Q: The target is an EVE domain-containing protein from a Candidatus Saccharibacteria bacterium.

Target sequence: MEYWLVKADPETDYSIDDLKRDKHTVWDGVHNFAAIGHIKRMNPGDFVYIYHSQKAKSIVGMAEVSGNPFENHDDPRPSWAVELTFVKKTRPVTLQDIKNEPICADWQLVRNSRLSVMPVPRSVNTWLEQQTAESD

Starting nanobody, numbered sequentially: QVQLQESGGGLVQAGGSLRLSCVASGRTSNLYPMVWFRQAPGKERKFVAAILDESANYAESVKGRFTISRDNAKNTVHLQMNSLKPEDTAVYYCHSVDTGTLEKYWGKGTQVTVSS

The two are predicted to dock like this:
């Protein structure tokens, strides 16, 4: 079982509240080849942290991969998509919190600000589980 | 521990109706959301409907024909399936996740067969 992170701009694209409202969605619009490569490696049952980009810069929730990744032929650019089902909102874990944590220092979220889909290393996920265990 | 148990499947003619039930037992206080999936022979499991806080969403292929509802007193979720079509033939699974532990729960499934 793997853990992933996906980014979206909550103001112009898609928010955790939109995902909670919809319960299930197709996560699409991914064009970066590295990000597409990560989507293609997802399996049903994997968990996905939802990261709000732009002003918010925070992990804010979690979803479950609920279908096999597929090529999105409706997109005029090369793209892959995956179905996600809402699991929960979490208290925000900010990018600043993540940058201040030595365990996260080599994580792609810290090292590659342009990457919108990435794996979460096991050590990072152990820390994230602690940060998100408290309910709001 | 949580157990999900589906019931209500069977054989029905096209145009008919069935009502599926999923009963949740055990430590169910953190199960969220409640979701129906289906799997036709040789196909991948696909989303059908979900309910959360009395709000529902549906796959496009079933919208207007299926209704998901919740009876909190009985820890039961229902899927009312009207205007059934042969392509609705599948094993229907109830699914949820415990939001505290992230444990995943699946029922054993109930067979729905729609004859033409």
């Amino acid at each position: 079982m793997e853990y992933w992170l996906v980014k979206a701009d909550p103001e112009t694209d898609y928010s955790i509240d939109d995902l909670k409202r919809d319960k299930h969605t197709v996560w699409d619009g991914v064009h970066n080849f590295a990000a597409i490569g990560h989507i293609k490696r997802m399996n049903p049952g994997d968990f996905v942290y939802i990261y709000h980009s732009q002003k918010a810069k925070s992990i804010v929730g979690m979803a479950e991969v609920s279908g096999n990744p597929f090529e999105n032929h409706d997109d005029p650019r090369p793209s892959w998509a995956v179905e996600l089902t809402f699991v929960k909102k979490t208290r925000p874990v900010t990018l600043q919190d993540i940058k201040n944590e030595p365990i996260c220092a080599d994580w792609q979220l810290v090292r590659n600000s342009r990457l919108s889909v990435m794996p979460v290393p096991r050590s990072v996920n152990t820390w994230l589980e602690q940060q998100t265990a408290e309910s709001d | 521990q949580v157990q999900l148990q589906e019931s209500g499947g069977g054989l029905v003619q096209a145009g008919g109706s069935l009502r599926l039930s999923c009963v949740a037992s055990g430590r169910t206080s953190n199960l969220y959301p409640m979701v129906w999936f289906r799997q036709a022979p040789g196909k991948e499991r696909k989303f059908v409907a979900a309910i959360l806080d009395e709000s529902a969403n549906y796959a496009e292929s079933v919208k207007g024909r299926f209704t998901i509802s919740r009876d909190n007193a009985k820890n039961t979720v229902h899927l009312q399936m009207n205007s059934l079509k042969p392509e609705d033939t599948a094993v229907y699974y109830c699914h949820s996740v415990d939001t505290g532990t992230l444990e995943k729960y699946w029922g054993k499934g109930t067979q729905v067969t729609v004859s033409s």

A: Every structure here, and every gain, loss or lack of change, is computed rather than measured.

Q: What do the binder mutations Y32->N and L52->V do together?

A: Predicted binding is reduced. In CDR1, Y32 rests against target F86, whereas N32 only grazes target V87. In CDR2, L52 spans target K20, K23 and F86, but the shorter valine reaches only K23. Elsewhere, binder H95 gains packing against target E64, and binder T99 loses target V87. Lost nonpolar contact around F86 is a likely cause, though neither mutation can be singled out.

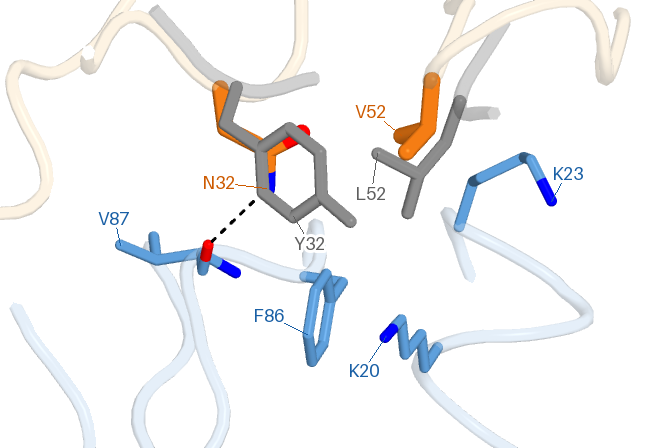
Y32->N and L52->V near target K20, K23, F86 and V87, with old side chains gray, new ones orange and target residues blue. Throughout, dashed lines are the polar contacts of just the one model drawn; some don't hold up in repeat predictions, and the text doesn't count them.

Q: What about N57->D with V97->I?

A: Predicted affinity falls sharply from that of the starting design. N57 in CDR2 lies against target D22 and hydrogen-bonds to its backbone, while D57 only skims D22, K23 and H24. Aspartate lacks asparagine's donor group and brings negative charge toward an acidic residue, which may explain the loss. In CDR3, I97 keeps valine's contact with target F47 and adds E64 and V87. This candidate alone cannot separate the two effects.

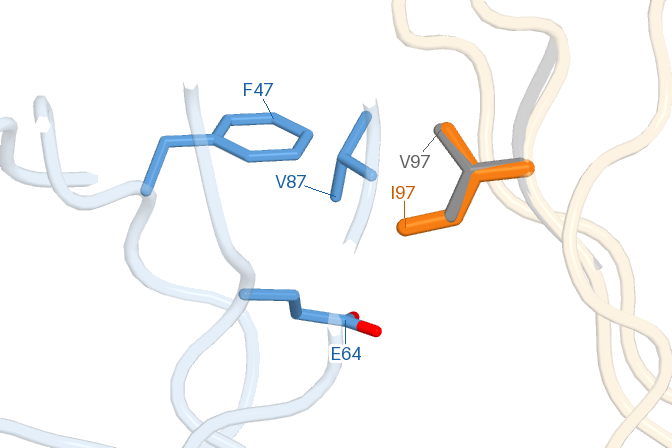
V97->I beside target F47, E64 and V87.

Q: How does S55->D fare?

A: It gives a predicted gain and becomes the running best. S55 in CDR2 hydrogen-bonds to target K23, while D55 makes only marginal contact with it, so the contacts do not explain the gain. Attraction between the new negative charge and the lysine is a plausible reason.

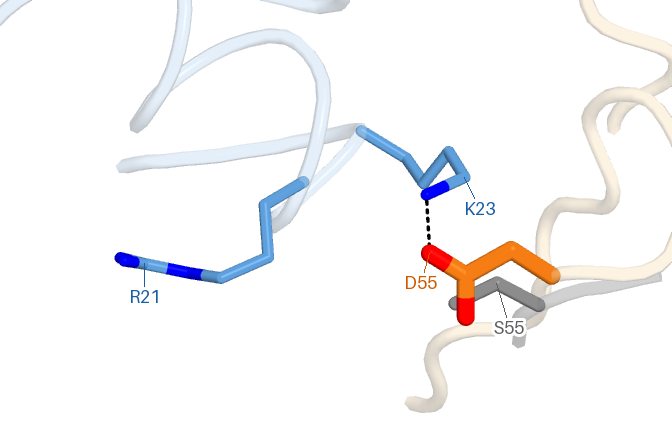
S55->D with target R21 and K23.

Q: With D55 carried forward, what does H95->L do?

A: The modelled interaction gets much weaker. H95 in CDR3 hydrogen-bonds to target E64, and with leucine there the binder cannot be placed reliably on the target. Leucine has no polar group to offer the carboxylate, which suggests that this bond matters.

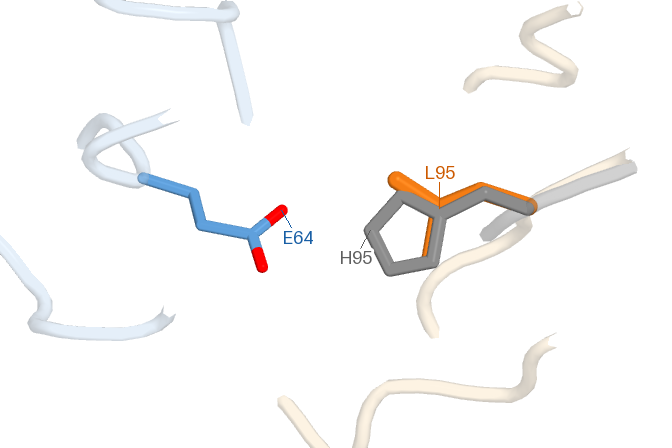
H95->L laid onto the earlier design's pose, beside target E64.

Q: And T99->V?

A: Predicted binding is essentially unchanged, and T99 stays. At this CDR3 position, both residues sit against target V87 and K88 and form a backbone hydrogen bond with K88. Valine has nearly the shape of threonine, so the hydroxyl appears dispensable.

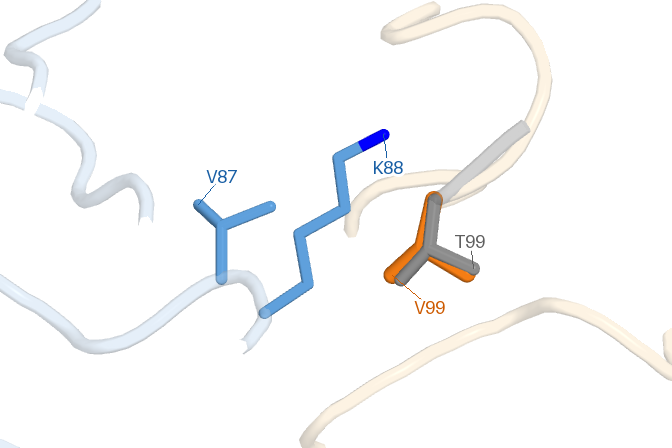
T99->V next to target V87 and K88.

Q: What happens with N57->P?

A: There is a large predicted loss. The candidate has no dependable bound arrangement, so its new contacts are unknown. Proline cannot donate the hydrogen bond that binder N57 makes to the backbone of target D22, and its ring may also distort CDR2.

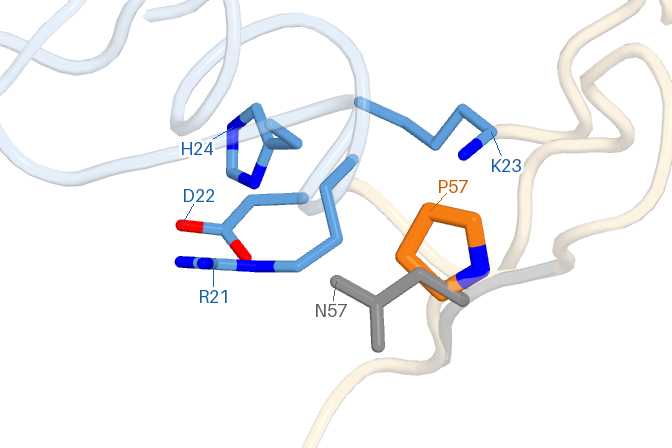
N57->P laid onto the earlier design's pose, near target R21, D22, K23 and H24.

Q: What comes of pairing V35->H with L102->Y?

A: The predicted effect is strongly negative, even though contacts are added. In CDR1, H35 presses on target T85, which valine only brushes. In CDR3, Y102 keeps leucine's contacts with target F47 and M62, adds V87 and K88, and hydrogen-bonds to T132. Binder P33 also settles against target F86. These contacts do not account for the loss. Either larger side chain might cause strain or bury a polar group unfavorably.

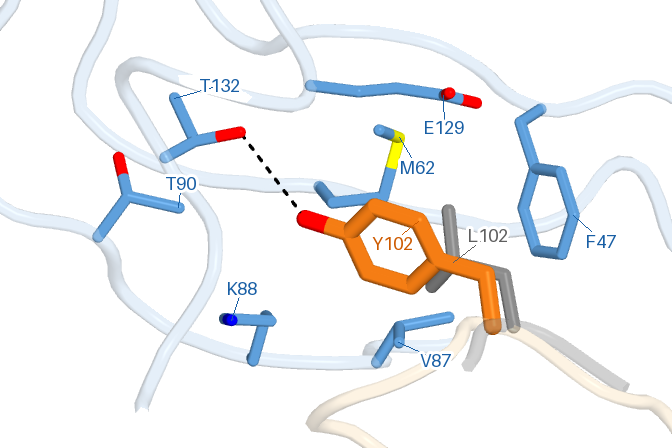
L102->Y among target residues including F47, M62, V87, K88 and T132.

Q: How about P33->Y?

A: Predicted affinity falls. P33 in CDR1 scarcely reaches target T85 and F86, while Y33 lies against F86 and V87 and hydrogen-bonds to the F86 backbone. Again the contacts leave the result unexplained, though fitting a bulky ring here may carry a cost.

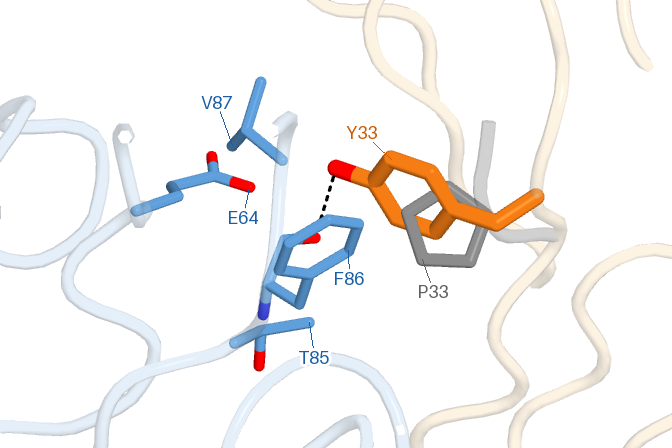
P33->Y with target E64, T85, F86 and V87.

Q: What does V97->I do by itself?

A: The predicted effect is about neutral, so V97 stays. Isoleucine extends the contact from target F47 to E64 and V87 without evident benefit. This points to N57->D as the likely source of the earlier paired loss, although that candidate lacks D55.

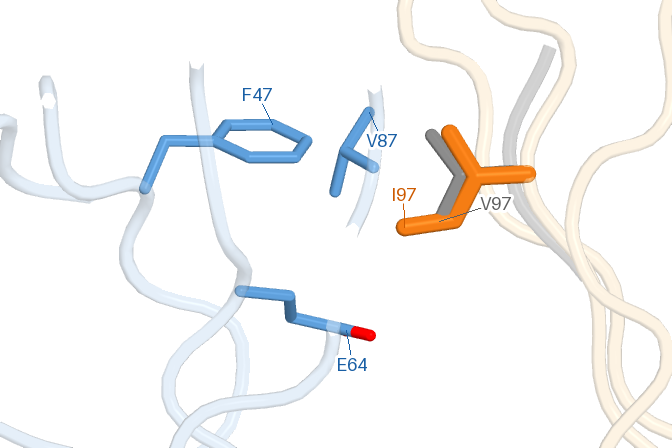
V97->I near target F47, E64 and V87.

Q: And V97->L at the same position?

A: The modelled interaction gets weaker. Leucine retains target F47 and adds V87, so lost contact is not the explanation. Valine and isoleucine both branch next to the backbone, while leucine branches farther out, suggesting that shape matters here more than size.

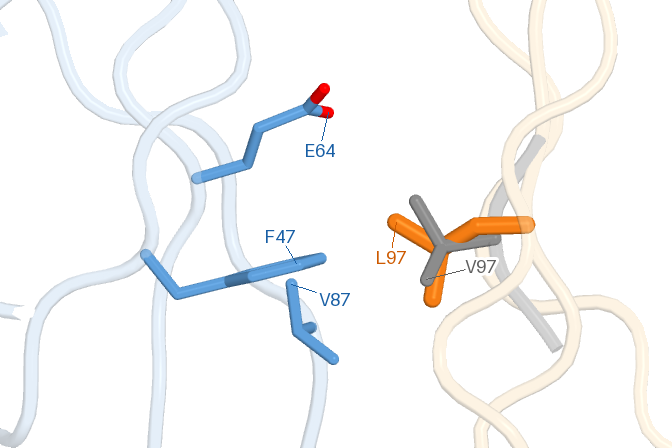
V97->L near target F47, E64 and V87.

Q: What is the effect of Y32->P?

A: Predicted binding is improved, and P32 joins D55 in the running best. Just before this mutation, binder Y32 only grazes target V87, no longer resting on F86 as it does at the start. Proline makes no consistent target contact, so any benefit is probably indirect, perhaps from stiffening CDR1 in a suitable shape.

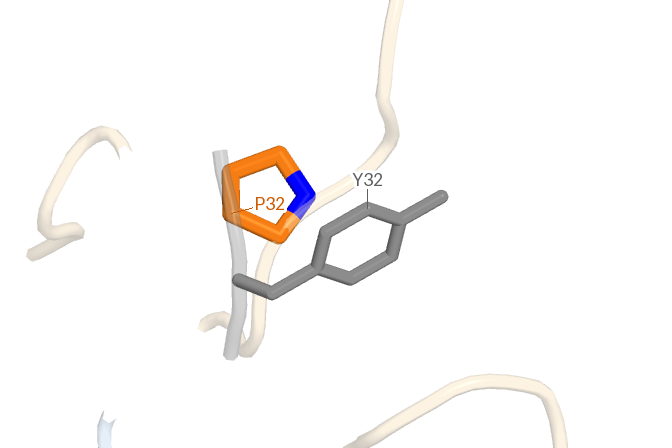
Y32->P, with no target residue close enough to be drawn.

Q: How does a candidate with A50->W and D55->E compare?

A: Predicted affinity falls steeply. In the running best, both CDR2 residues nestle against target K23, and D55 now forms a salt bridge with it. The candidate yields no trustworthy placement. Tryptophan may be too large for alanine's space, or the longer glutamate may misplace the charge, but their effects cannot be told apart.

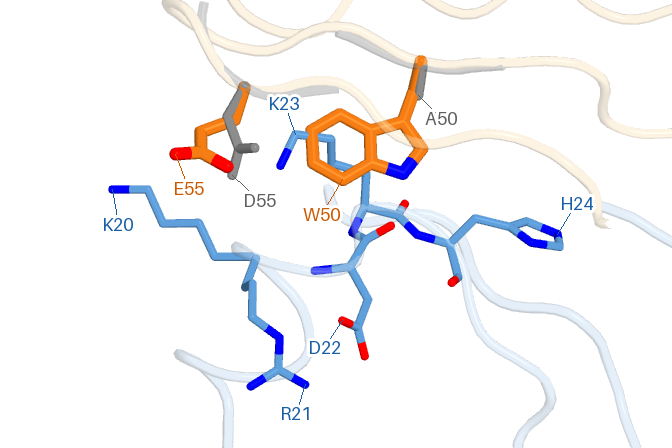
A50->W and D55->E laid onto the earlier design's pose, with target K20 through H24.

Q: What about I51->V?

A: The modelled interaction stays about as strong, and I51 is retained. Either side chain at this CDR2 position has only glancing contact with target K23, so removing a methyl group probably changes little at the interface.

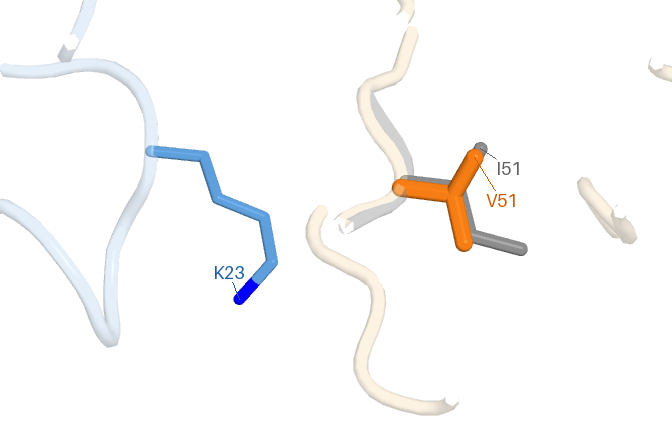
I51->V beside target K23.

Q: What do P33->L and G100->R do together?

A: The predicted effect is positive, and both enter the running best. Binder P33 only brushes target F86 and V87, whereas L33 fits against K23 and F86. In CDR3, G100 has no lasting target contact, but R100 forms a salt bridge with target D136. Another appears between binder framework K46 and target E83. Nonpolar packing and charge pairing may both contribute, and neither mutation can take the credit alone.

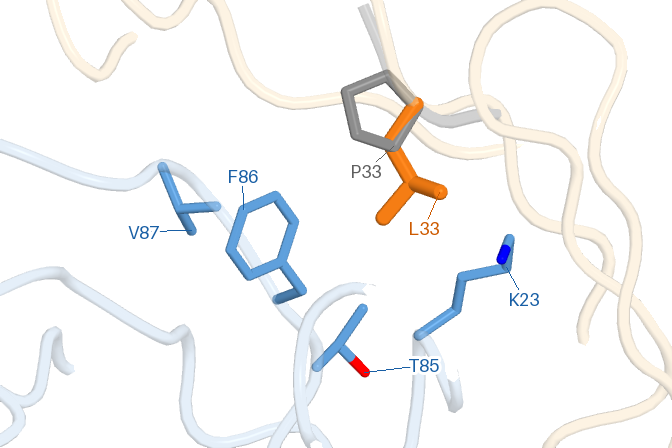
P33->L with target K23, T85, F86 and V87.

Q: On this background, what does T99->V do?

A: Predicted affinity again holds about level, so T99 remains. Both residues keep the packing against target V87 and K88 and the backbone hydrogen bond with K88, consistent with the hydroxyl adding little.

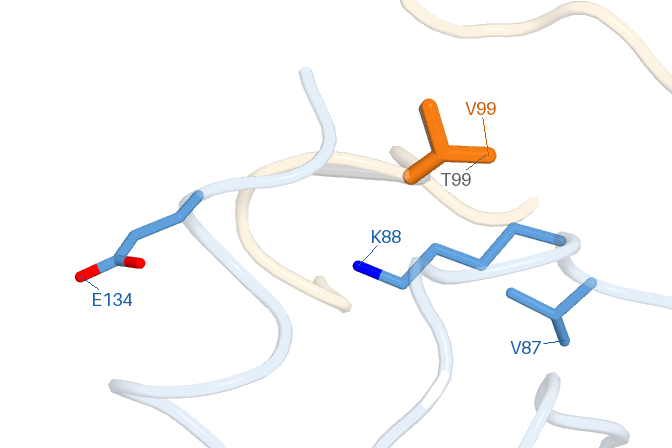
T99->V near target V87, K88 and E134.

Q: Which design is best overall?

A: It carries Y32->P, P33->L, S55->D and G100->R. Its predicted binding is greatly improved over the start, and its interface is modelled with confidence.

Final sequence: QVQLQESGGGLVQAGGSLRLSCVASGRTSNLPLMVWFRQAPGKERKFVAAILDEDANYAESVKGRFTISRDNAKNTVHLQMNSLKPEDTAVYYCHSVDTRTLEKYWGKGTQVTVSS

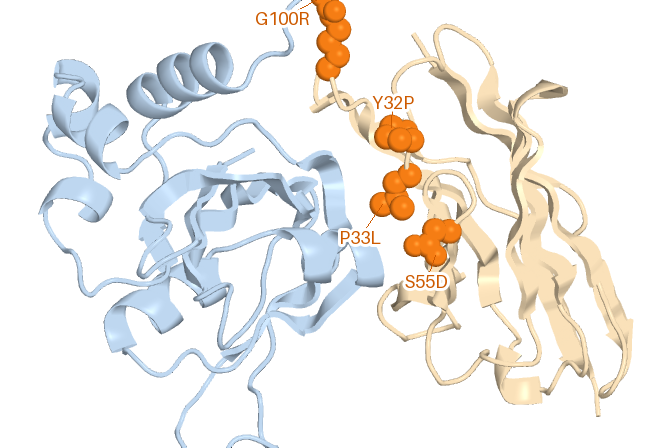
The whole final complex, with the target pale blue, the binder pale orange and side chains that differ from the start as orange spheres.

Q: What does this target want from a binder?

A: The predictions favor moderately sized nonpolar side chains on the target's hydrophobic strand residues. Binder L33 and L52 cover target F86 and neighboring K23, while binder V97 and L102 cover target F47, V87 and M62. Valine or isoleucine suits binder position 97, and threonine or valine suits 99.

Around these, they favor matched polar partners: binder H95 for target E64, a donor such as binder N57 for the backbone of target D22, and acidic binder D55 for target K23. Binder R100 and K46 pair with target D136 and E83, though their separate worth is unknown. Binder F37, E44, F47 and K104 also line the interface but are untested.

The predictions argue against removing the hydrogen-bonding groups at binder positions 57 and 95, and against tyrosine at 33 or leucine at 97. More tentatively, since the evidence comes from paired mutations, they disfavor shrinking 52 or enlarging 35, 50 or 102. Extra contacts alone do not reliably raise predicted affinity, while a residue off the interface, such as binder P32, can.